Antibody substitutions against a bacterial YdhG-like protein

How can an antibody cover a surface where oily side chains lie among charged ones? The site on this bacterial YdhG-like domain-containing protein spans a helix, a strand and nearby loops, and mixes prolines and aliphatic residues with aspartates. Burying nonpolar surface is generally favorable, but taking water away from a carboxylate has a cost.

Target sequence: MPGWKRQIGQRIDAIVTRVCPDVQKAVKWNTPLYGKEDGRFFAMYCYRNYVQLTFLRGTSLTPVPPVSSKMEGTRYVHIRENDVLDEALIADWIVQASRLPGVKL

Starting antibody Fv: VH: QVQLVQSGAEVKKPGSSVKVSCKASGYTFTLYAISWVRQAPGQGLEYLGYIILNSAFTNYNDKFKGRVTITADKSTSTAYMELSSLRSEDTAVYYCARLYMSWYSRRLDVWGQGTMVTVSS VL: DVVMTQSPLSLPVTLGQPASISCRSSQSLVSSNGDNLLYWFQQRPGQSPRRLIYKASNRASGVPDRFSGSGSGTDFTLKISRVEAEDVGVYYCMQLLSVLATFGQGTKLEIK

Computed backbone of the complex, before any changes:
Amino acid sequence: MPGWKRQIGQRIDAIVTRVCPDVQKAVKWNTPLYGKEDGRFFAMYCYRNYVQLTFLRGTSLTPVPPVSSKMEGTRYVHIRENDVLDEALIADWIVQASRLPGVKL
Amino acid sequence: QVQLVQSGAEVKKPGSSVKVSCKASGYTFTLYAISWVRQAPGQGLEYLGYIILNSAFTNYNDKFKGRVTITADKSTSTAYMELSSLRSEDTAVYYCARLYMSWYSRRLDVWGQGTMVTVSS
Amino acid sequence: DVVMTQSPLSLPVTLGQPASISCRSSQSLVSSNGDNLLYWFQQRPGQSPRRLIYKASNRASGVPDRFSGSGSGTDFTLKISRVEAEDVGVYYCMQLLSVLATFGQGTKLEIK
């Protein structure tokens, strides 16, 4: 990950670890995946112009993350270089997502 | 009608604690956050912190770290702010306010009536 | 911390005349979608704060059209086109770009 994307990724990883201390981390297809016993709930991916946060059951979150997906139930957030990171909302979404049924990949 | 109703005025001695309640009605309590803001007599507004009701996640202004605790009871739709180790400088009107947060939008849109807390020897 | 600085802190105005209040932030308040997360509140004597302007320029519901907000980035202005007696009070700017809101010092509007 380039410098600003790596910094964002590290901040998000720290949030996930803080609010879900028992989270199971993996990397598949160059993509950090976050899960628990019954499957995955969150992922990150570095695109050219943004970091994508993936909530696999995003349509069941409150509020619903803003970017839609062709994958049923999935929602995204796109974080760009000059964005102020809303860590409180991201933390709340992670807690909610960790309490939903996981998704087996 | 969206409404935040706070507990009544309190007079406290230095070194004690105060716990102010804020009962919400007219909306789905867990879809929002509750913020706490205070105003010393003749002074401006000062943000204490907030609780996200869905997760019970809290965040506090560092100025009050270690002395402020914000909690909520979902079954009664009530938020609480407790301030410990009170000093005369903590004399203020304490407000709760509803905080709406989404990725694109944030606002404080409904305020409680305020609770006067007086700290005197 | 994002520091919010208002000027003037005291604003005596003749009834029917315009009023203008400035708010400056220590850093840009522009969010990821281009919105300015800057808000104006009015506090009448003895009352709770009342929302006036959200996202720098949008009037909240029930706010008279004589109130307007403008500005971007770090510099913002609240204007009252014709001051009325009911406008007496203290006006605050507030940022919500950071998770913990911060307020300007307040501007006390008085009729002279």
């Amino acid at each position: 990950m380039p410098g600003w994307k790596r910094q964002i990724g590290q901040r998000i990883d720290a949030i996930v670890t803080r609010v879900c201390p028992d989270v199971q981390k993996a990397v598949k297809w160059n993509t950090p995946l976050y899960g628990k016993e019954d499957g995955r709930f969150f992922a990150m991916y570095c695109y050219r112009n943004y970091v994508q946060l993936t909530f696999l059951r995003g349509t069941s979150l409150t509020p619903v993350p803003p970017v839609s997906s062709k994958m049923e139930g999935t929602r995204y957030v796109h974080i760009r270089e000059n964005d102020v990171l809303d860590e409180a909302l991201i933390a709340d979404w992670i807690v909610q997502a960790s309490r939903l049924p996981g998704v087996k990949l | 009608q969206v409404q935040l109703v706070q507990s009544g005025a309190e007079v406290k001695k230095p070194g004690s604690s105060v716990k102010v309640s804020c009962k919400a009605s007219g909306y789905t309590f867990t879809l929002y956050a509750i913020s706490w803001v205070r105003q010393a007599p003749g002074q401006g507004l000062e943000y204490l912190g907030y609780i996200i009701l869905n997760s019970a996640f809290t965040n506090y202004n560092d100025k009050f770290k270690g002395r402020v605790t914000i909690t909520a009871d979902k079954s009664t739709s009530t938020a609480y702010m407790e301030l410990s180790s009170l000093r005369s400088e903590d004399t203020a009107v304490y407000y709760c306010a509803r905080l709406y947060m989404s990725w694109y939008s944030r606002r404080l849109d409904v305020w409680g009536q305020g609770t006067m807390v007086t700290v005197s020897s | 911390d994002v520091v919010m600085t208002q000027s003037p802190l005291s604003l005596p105005v003749t009834l029917g005349q315009p009023a203008s209040i400035s708010c400056r932030s220590s850093q840009s308040l522009v969010s990821s979608n281009g919105d300015n997360l800057l808000y104006w509140f009015q506090q009448r004597p003895g009352q709770s704060p009342r929302r006036l302007i959200y996202k720098a320029s949008n009037r909240a519901s029930g706010v008279p059209d004589r109130f307007s907000g403008s500005g971007s980035g770090t510099d913002f202005t609240l204007k009252i086109s014709r001051v009325e007696a009911e406008d007496v009070g203290v006006y605050y700017c507030m940022q919500l770009l950071s998770v913990l809101a911060t307020f300007g010092q307040g501007t006390k509007l008085e009729i002279k």

Numbering is sequential along each chain, without an antibody numbering scheme. All structures and binding effects here come from computation, not measurement.

1. Q: What does light Val99Ile do to the starting design? A: It is predicted to be tolerated, with binding about the same. Either side chain at this CDR-L3 position rests on target Ala88. Elsewhere, heavy Ser55 gains a backbone hydrogen bond with target Arg99, while heavy Trp103 loses contact with target Ile79. With no net advantage, valine stays.

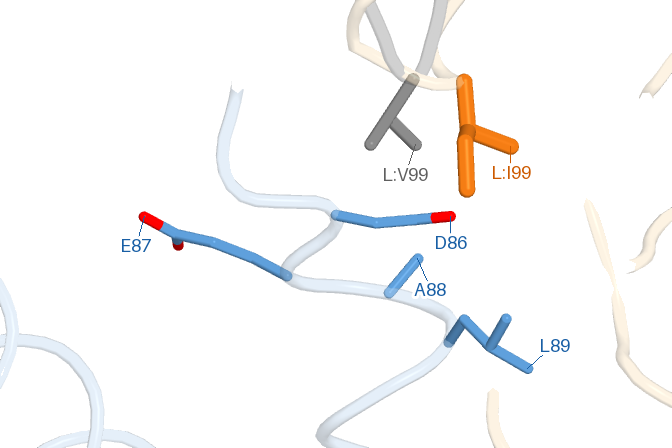
Light Val99Ile, with the old side chain gray, the new one orange, and target Asp86, Glu87, Ala88 and Leu89 blue. The close-ups each come from a single predicted structure, whose polar contacts are dashed; some don't hold up in repeat predictions, and the text doesn't count them.

2. Q: How does heavy Ser102Phe, in CDR-H3, fare? A: Predicted binding is much weaker. Serine sits against Pro63 in a target loop, whereas the phenylalanine design cannot be placed reliably on the target. The ring may be too large for this spot, and the substitution is dropped.

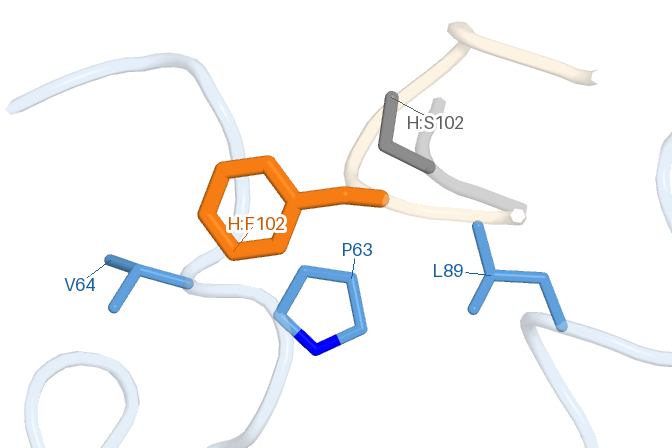
Heavy Ser102Phe, overlaid on the earlier pose, near target Pro63, Val64 and Leu89.

3. Q: What follows from heavy Trp103Ser, one residue along? A: This design is a far poorer predicted binder. Tryptophan reaches target Pro66, Val77, Ile79, Asp86, Leu89, Ile90 and Trp93, spanning loops, strand and helix. Serine yields no dependable bound structure, presumably because it cannot cover that largely hydrophobic patch. Tryptophan is kept.

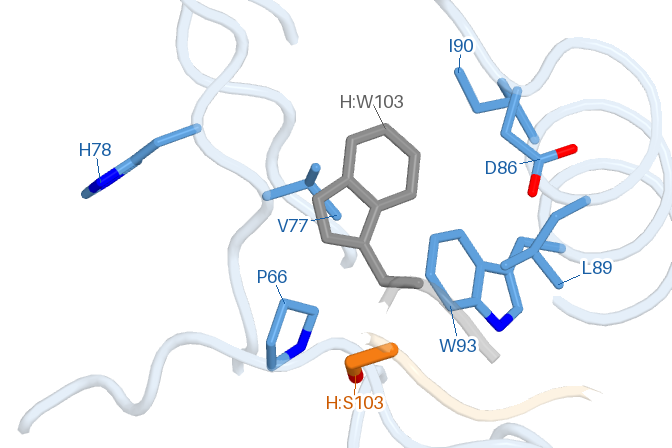
Heavy Trp103Ser, overlaid on the earlier pose, among target Pro66, Val77, Leu89, Ile90 and Trp93.

4. Q: In CDR-H2, what is the effect of heavy Phe57Ser? A: Predicted binding hardly changes. Phenylalanine touches target Arg18, Ala88 and Ala91, while serine keeps only Ala88. Other contacts shift, and a new hydrogen bond from heavy Tyr50 to target Asp86 may offset the loss, or the ring may simply contribute little. The start remains the best design so far.

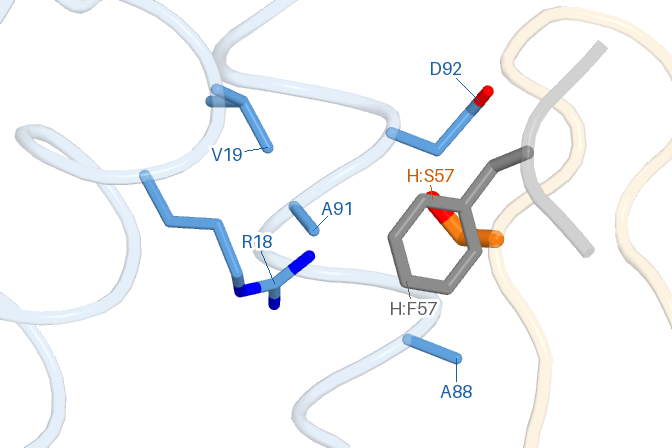
Heavy Phe57Ser beside target Arg18, Ala88, Ala91 and Asp92.

5. Q: What happens with heavy Ser102Met? A: The substitution is predicted to be severely damaging. Serine's fit against target Pro63 gives way to an uncertain binding arrangement. Methionine is flexible where phenylalanine is rigid, so their shared result suggests that size is the difficulty. Serine stays.

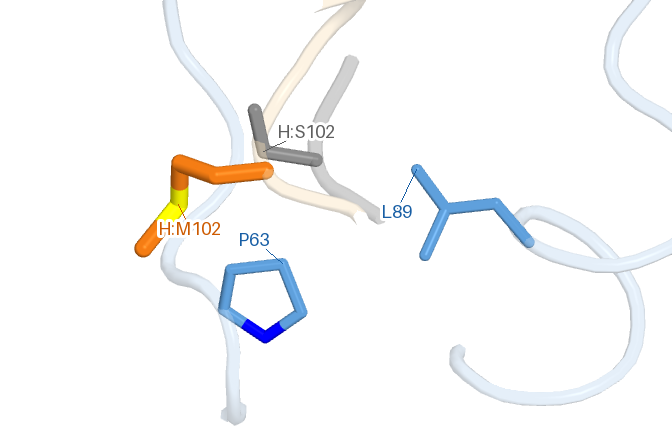
Heavy Ser102Met, overlaid on the earlier pose, near target Pro63 and Leu89.

6. Q: How does heavy Ser55Tyr compare with the start? A: It is predicted to weaken binding greatly. This CDR-H2 serine hydrogen-bonds to Asp92 and touches Val95 on the target helix; with tyrosine, no reliable complex emerges. Tyrosine also has a hydroxyl, but holds it much farther from the backbone, probably too far to preserve the bond. The design is set aside.

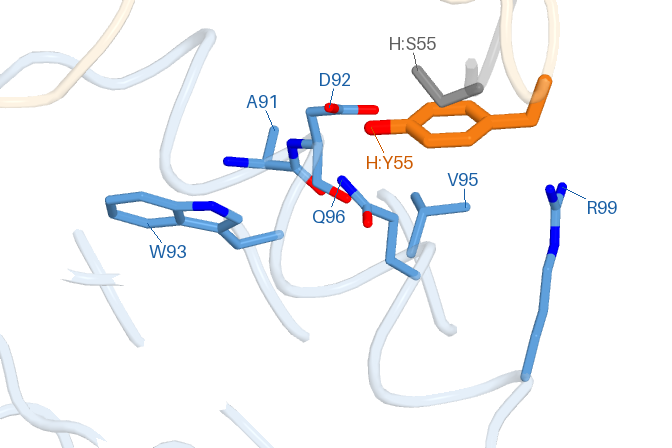
Heavy Ser55Tyr, overlaid on the earlier pose, beside target Asp92, Val95, Gln96 and Arg99.

7. Q: What does heavy Trp103Thr do? A: Predicted binding is far weaker. The broad contact with target Pro66, Val77, Trp93 and their neighbors is replaced by no well-defined interface. Threonine offers a methyl group that serine lacks, but that seems a poor replacement for an indole ring, so tryptophan remains.

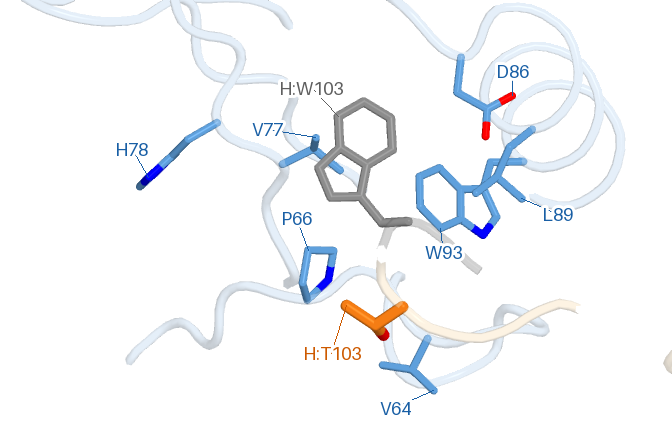
Heavy Trp103Thr, overlaid on the earlier pose, among target Pro66, Val77, Leu89 and Trp93.

8. Q: What comes of heavy Tyr50Trp, in CDR-H2? A: It is predicted to be tolerated, without benefit. Tyrosine lies against target Ala88, and tryptophan also reaches Asp86. Among other shifts, heavy Ile52 gains contact with target Leu89 while heavy Trp103 loses Asp86 and Leu89. The larger ring appears mainly to redistribute packing, and it is not adopted.

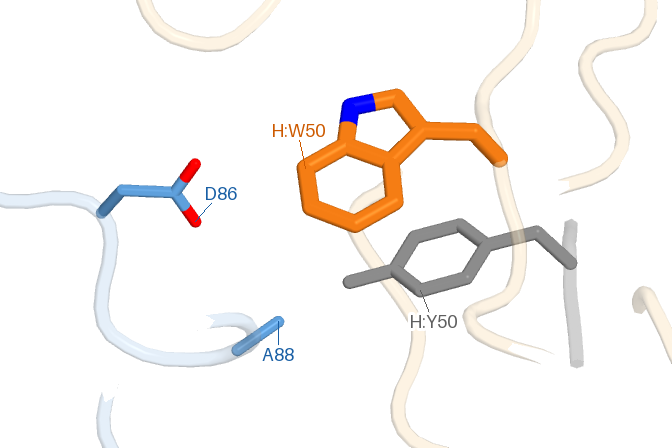
Heavy Tyr50Trp next to target Asp86 and Ala88.

9. Q: How does the design with heavy Tyr104His perform? A: It is a poorer predicted binder. The CDR-H3 tyrosine rests on target Pro66, but the histidine design's placement is uncertain. Aromatic faces pair well with proline rings, and the smaller, more polar imidazole may do this less well. Tyrosine is retained.

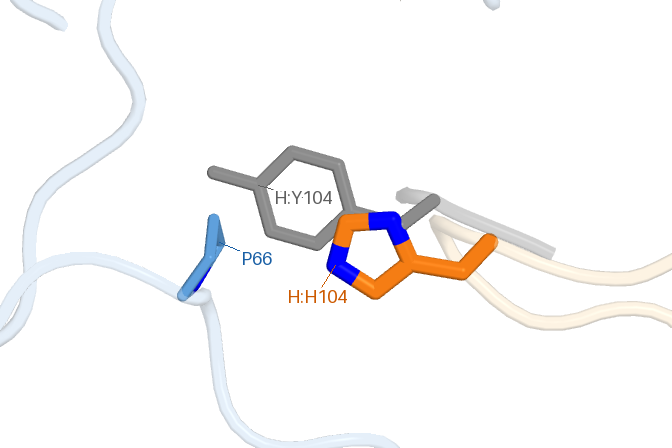
Heavy Tyr104His next to target Pro66.

10. Q: What is the result of heavy Phe57Ile? A: Predicted binding is much stronger. Isoleucine gives up target Arg18, keeps Ala88 and Ala91, and adds Asp92, so its contacts all lie on the helix. A compact, branched side chain plausibly fits over these alanines better than a flat ring, while supplying nonpolar surface that serine lacks. Although heavy Trp103 loses contact with target Asp86 and Leu89, this becomes the best design so far.

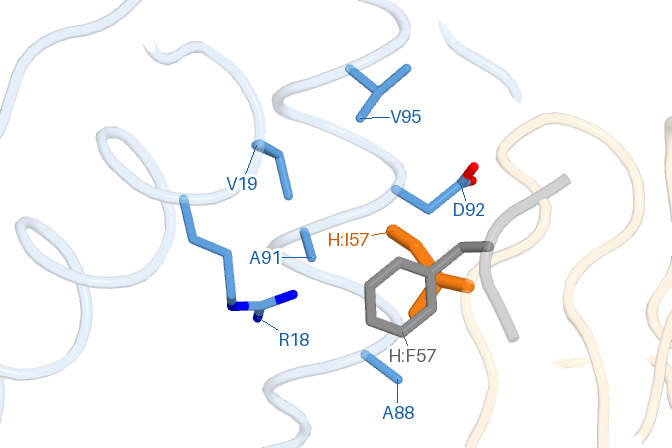
Heavy Phe57Ile beside target Arg18, Ala88, Ala91 and Asp92.

11. Q: With heavy Ile57 in place, what does heavy Trp103His do? A: It is predicted to weaken binding sharply. Tryptophan here touches target Pro66, Val77, Ile79, Ile90 and Trp93, whereas histidine reaches only Pro66. Together with the serine and threonine results, this suggests a need for a large hydrophobic surface that aromaticity alone does not meet. Tryptophan stays.

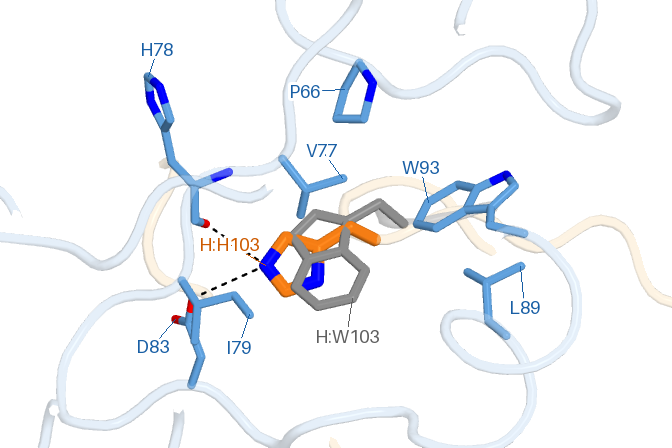
Heavy Trp103His among target Pro66, Val77, Ile79 and Trp93.

12. Q: How does heavy Arg106Lys, in CDR-H3, turn out? A: Predicted binding is about the same. Arginine forms a salt bridge with target Asp86, which lysine only grazes. Lysine's positive charge may still attract the carboxylate without close pairing. Arginine is carried forward.

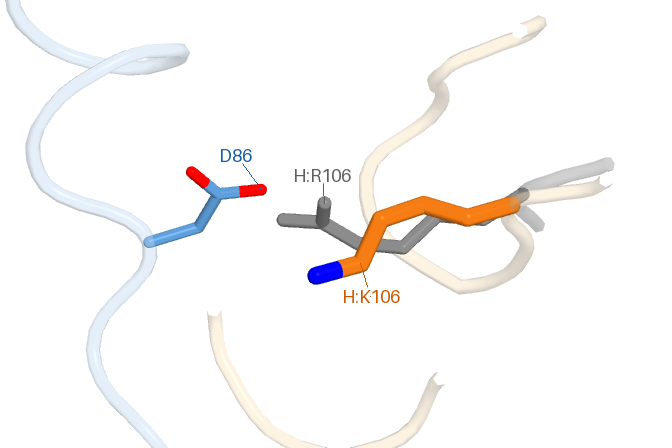
Heavy Arg106Lys near target Asp86.

13. Q: What is the effect of heavy Met101Val, in the same loop? A: It is predicted to be advantageous. Methionine merely brushes target Pro63, Asp86 and Leu89, while valine settles against Leu89. A short, branched side chain has less freedom to lose on binding, which may make this hydrophobic contact more profitable. Valine joins heavy Ile57 in the best design so far.

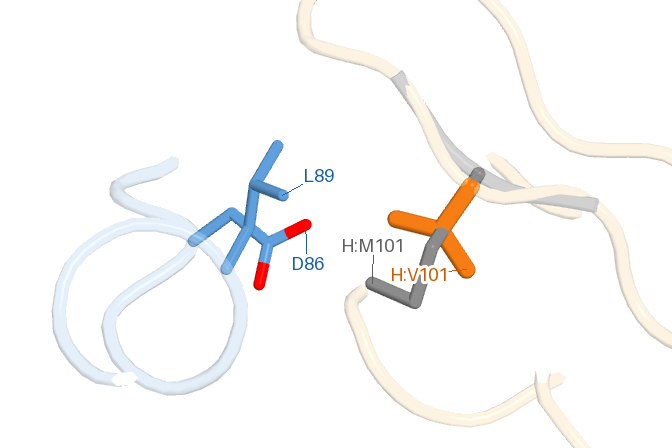
Heavy Met101Val beside target Asp86 and Leu89.

14. Q: What happens with heavy Ile57Tyr? A: The design is a much poorer predicted binder. Isoleucine lies along target Ala88, Ala91 and Asp92, but tyrosine gives no trustworthy bound arrangement. Like phenylalanine, it may fit the helix badly, and its hydroxyl could add a cost of burial. Isoleucine is kept.

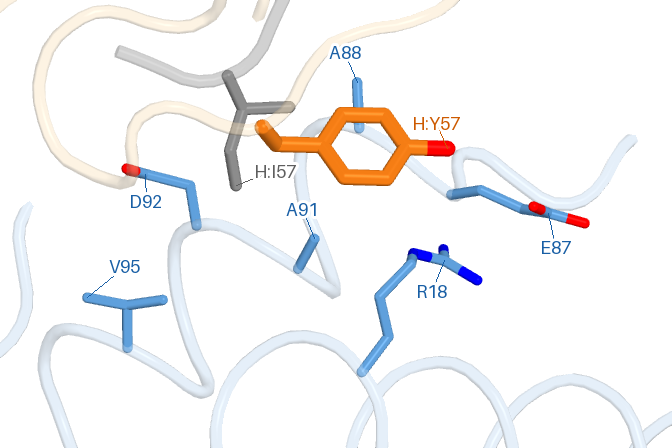
Heavy Ile57Tyr beside target Arg18, Ala88, Ala91 and Asp92.

15. Q: How does heavy Ser102Leu fare? A: Predicted binding is weaker. Leucine touches target Pro63 as serine does, and light Ser32 even gains a hydrogen bond to target Asp83, so the contacts do not explain the decline. A preference for a small residue would fit this result and those for phenylalanine and methionine. Serine remains.

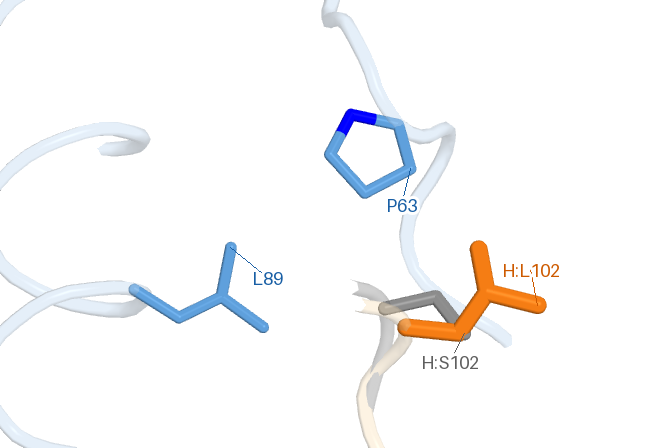
Heavy Ser102Leu near target Pro63 and Leu89.

16. Q: In CDR-L1, what does light Ser31Arg do? A: It is predicted to strengthen binding. Serine has no consistent contact with the target, whereas arginine reaches far enough to hydrogen-bond to the backbone of target Val84. Light Ser32 also gains a hydrogen bond to target Asp83. Length and positive charge probably both suit this acidic loop, and the substitution enters the best design so far.

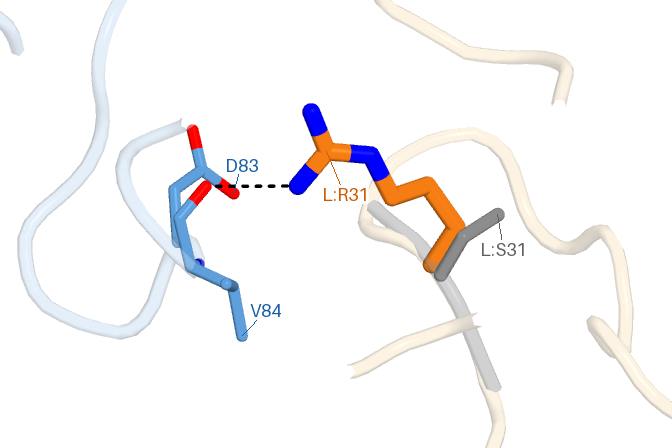
Light Ser31Arg next to target Asp83 and Val84.

17. Q: What follows from heavy Arg106His? A: It is predicted to be highly damaging. The salt bridge to target Asp86 becomes a hydrogen bond, and heavy Asn54 loses its hydrogen bond to target Asp92. Histidine is shorter and mostly uncharged at neutral pH; since lysine is tolerated, a long, positive side chain seems to be what matters. Arginine stays.

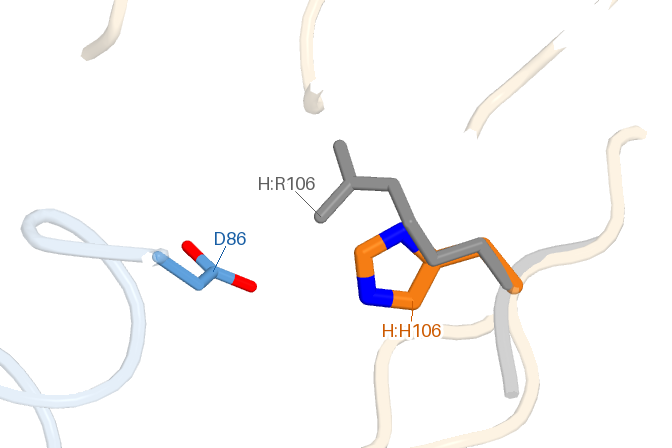
Heavy Arg106His near target Asp86.

18. Q: How does heavy Val101Ile compare with the best design so far? A: Predicted binding is essentially unchanged. Both branched residues lean on target Leu89, and heavy Trp103 regains its own contact there. The extra carbon apparently fits but adds little, so valine is retained.

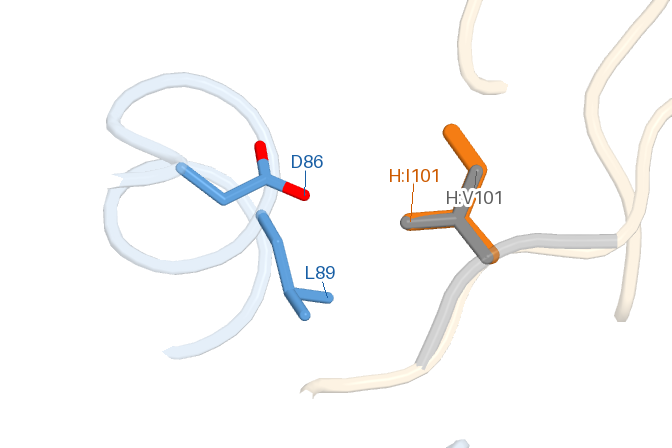
Heavy Val101Ile beside target Asp86 and Leu89.

The best design overall is design 16, which combines heavy Phe57Ile, heavy Met101Val and light Ser31Arg. It is a far better predicted binder than the start, and its interface is modelled with confidence.

Final sequence: VH: QVQLVQSGAEVKKPGSSVKVSCKASGYTFTLYAISWVRQAPGQGLEYLGYIILNSAITNYNDKFKGRVTITADKSTSTAYMELSSLRSEDTAVYYCARLYVSWYSRRLDVWGQGTMVTVSS VL: DVVMTQSPLSLPVTLGQPASISCRSSQSLVRSNGDNLLYWFQQRPGQSPRRLIYKASNRASGVPDRFSGSGSGTDFTLKISRVEAEDVGVYYCMQLLSVLATFGQGTKLEIK

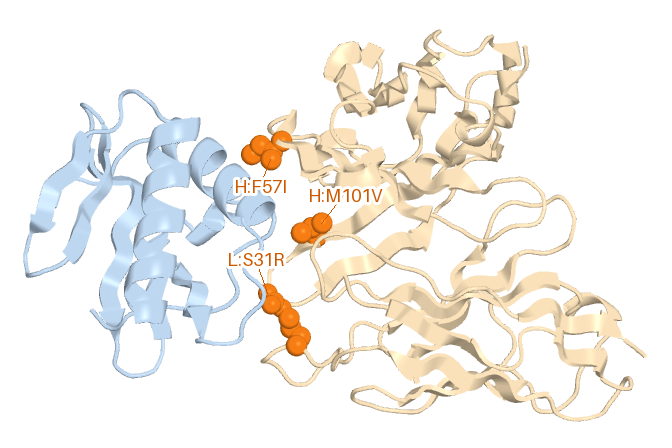
The whole final complex, with the target pale blue, the antibody pale orange, and side chains that differ from the start as orange spheres.

For this target, the predictions favor a large hydrophobic anchor, heavy Trp103, against target Pro66, Val77, Ile79, Ile90 and Trp93, with heavy Tyr104 also covering Pro66. Along the target helix they favor compact, branched side chains: isoleucine at heavy 57 over Ala88 and Ala91, and valine or isoleucine at heavy 101 against Leu89.

Around that core, they favor polar partners for the target's acidic regions: heavy Ser55 bonded to Asp92, arginine or lysine at heavy 106 near Asp86, and light Arg31 reaching the Val84 backbone. Modest enlargement at heavy 50 or light 99 makes little predicted difference. The choices to avoid, on these predictions, are bulky residues at heavy 55 and 102, aromatic rings at heavy 57, smaller polar residues at heavy 103, and histidine at heavy 104 or 106.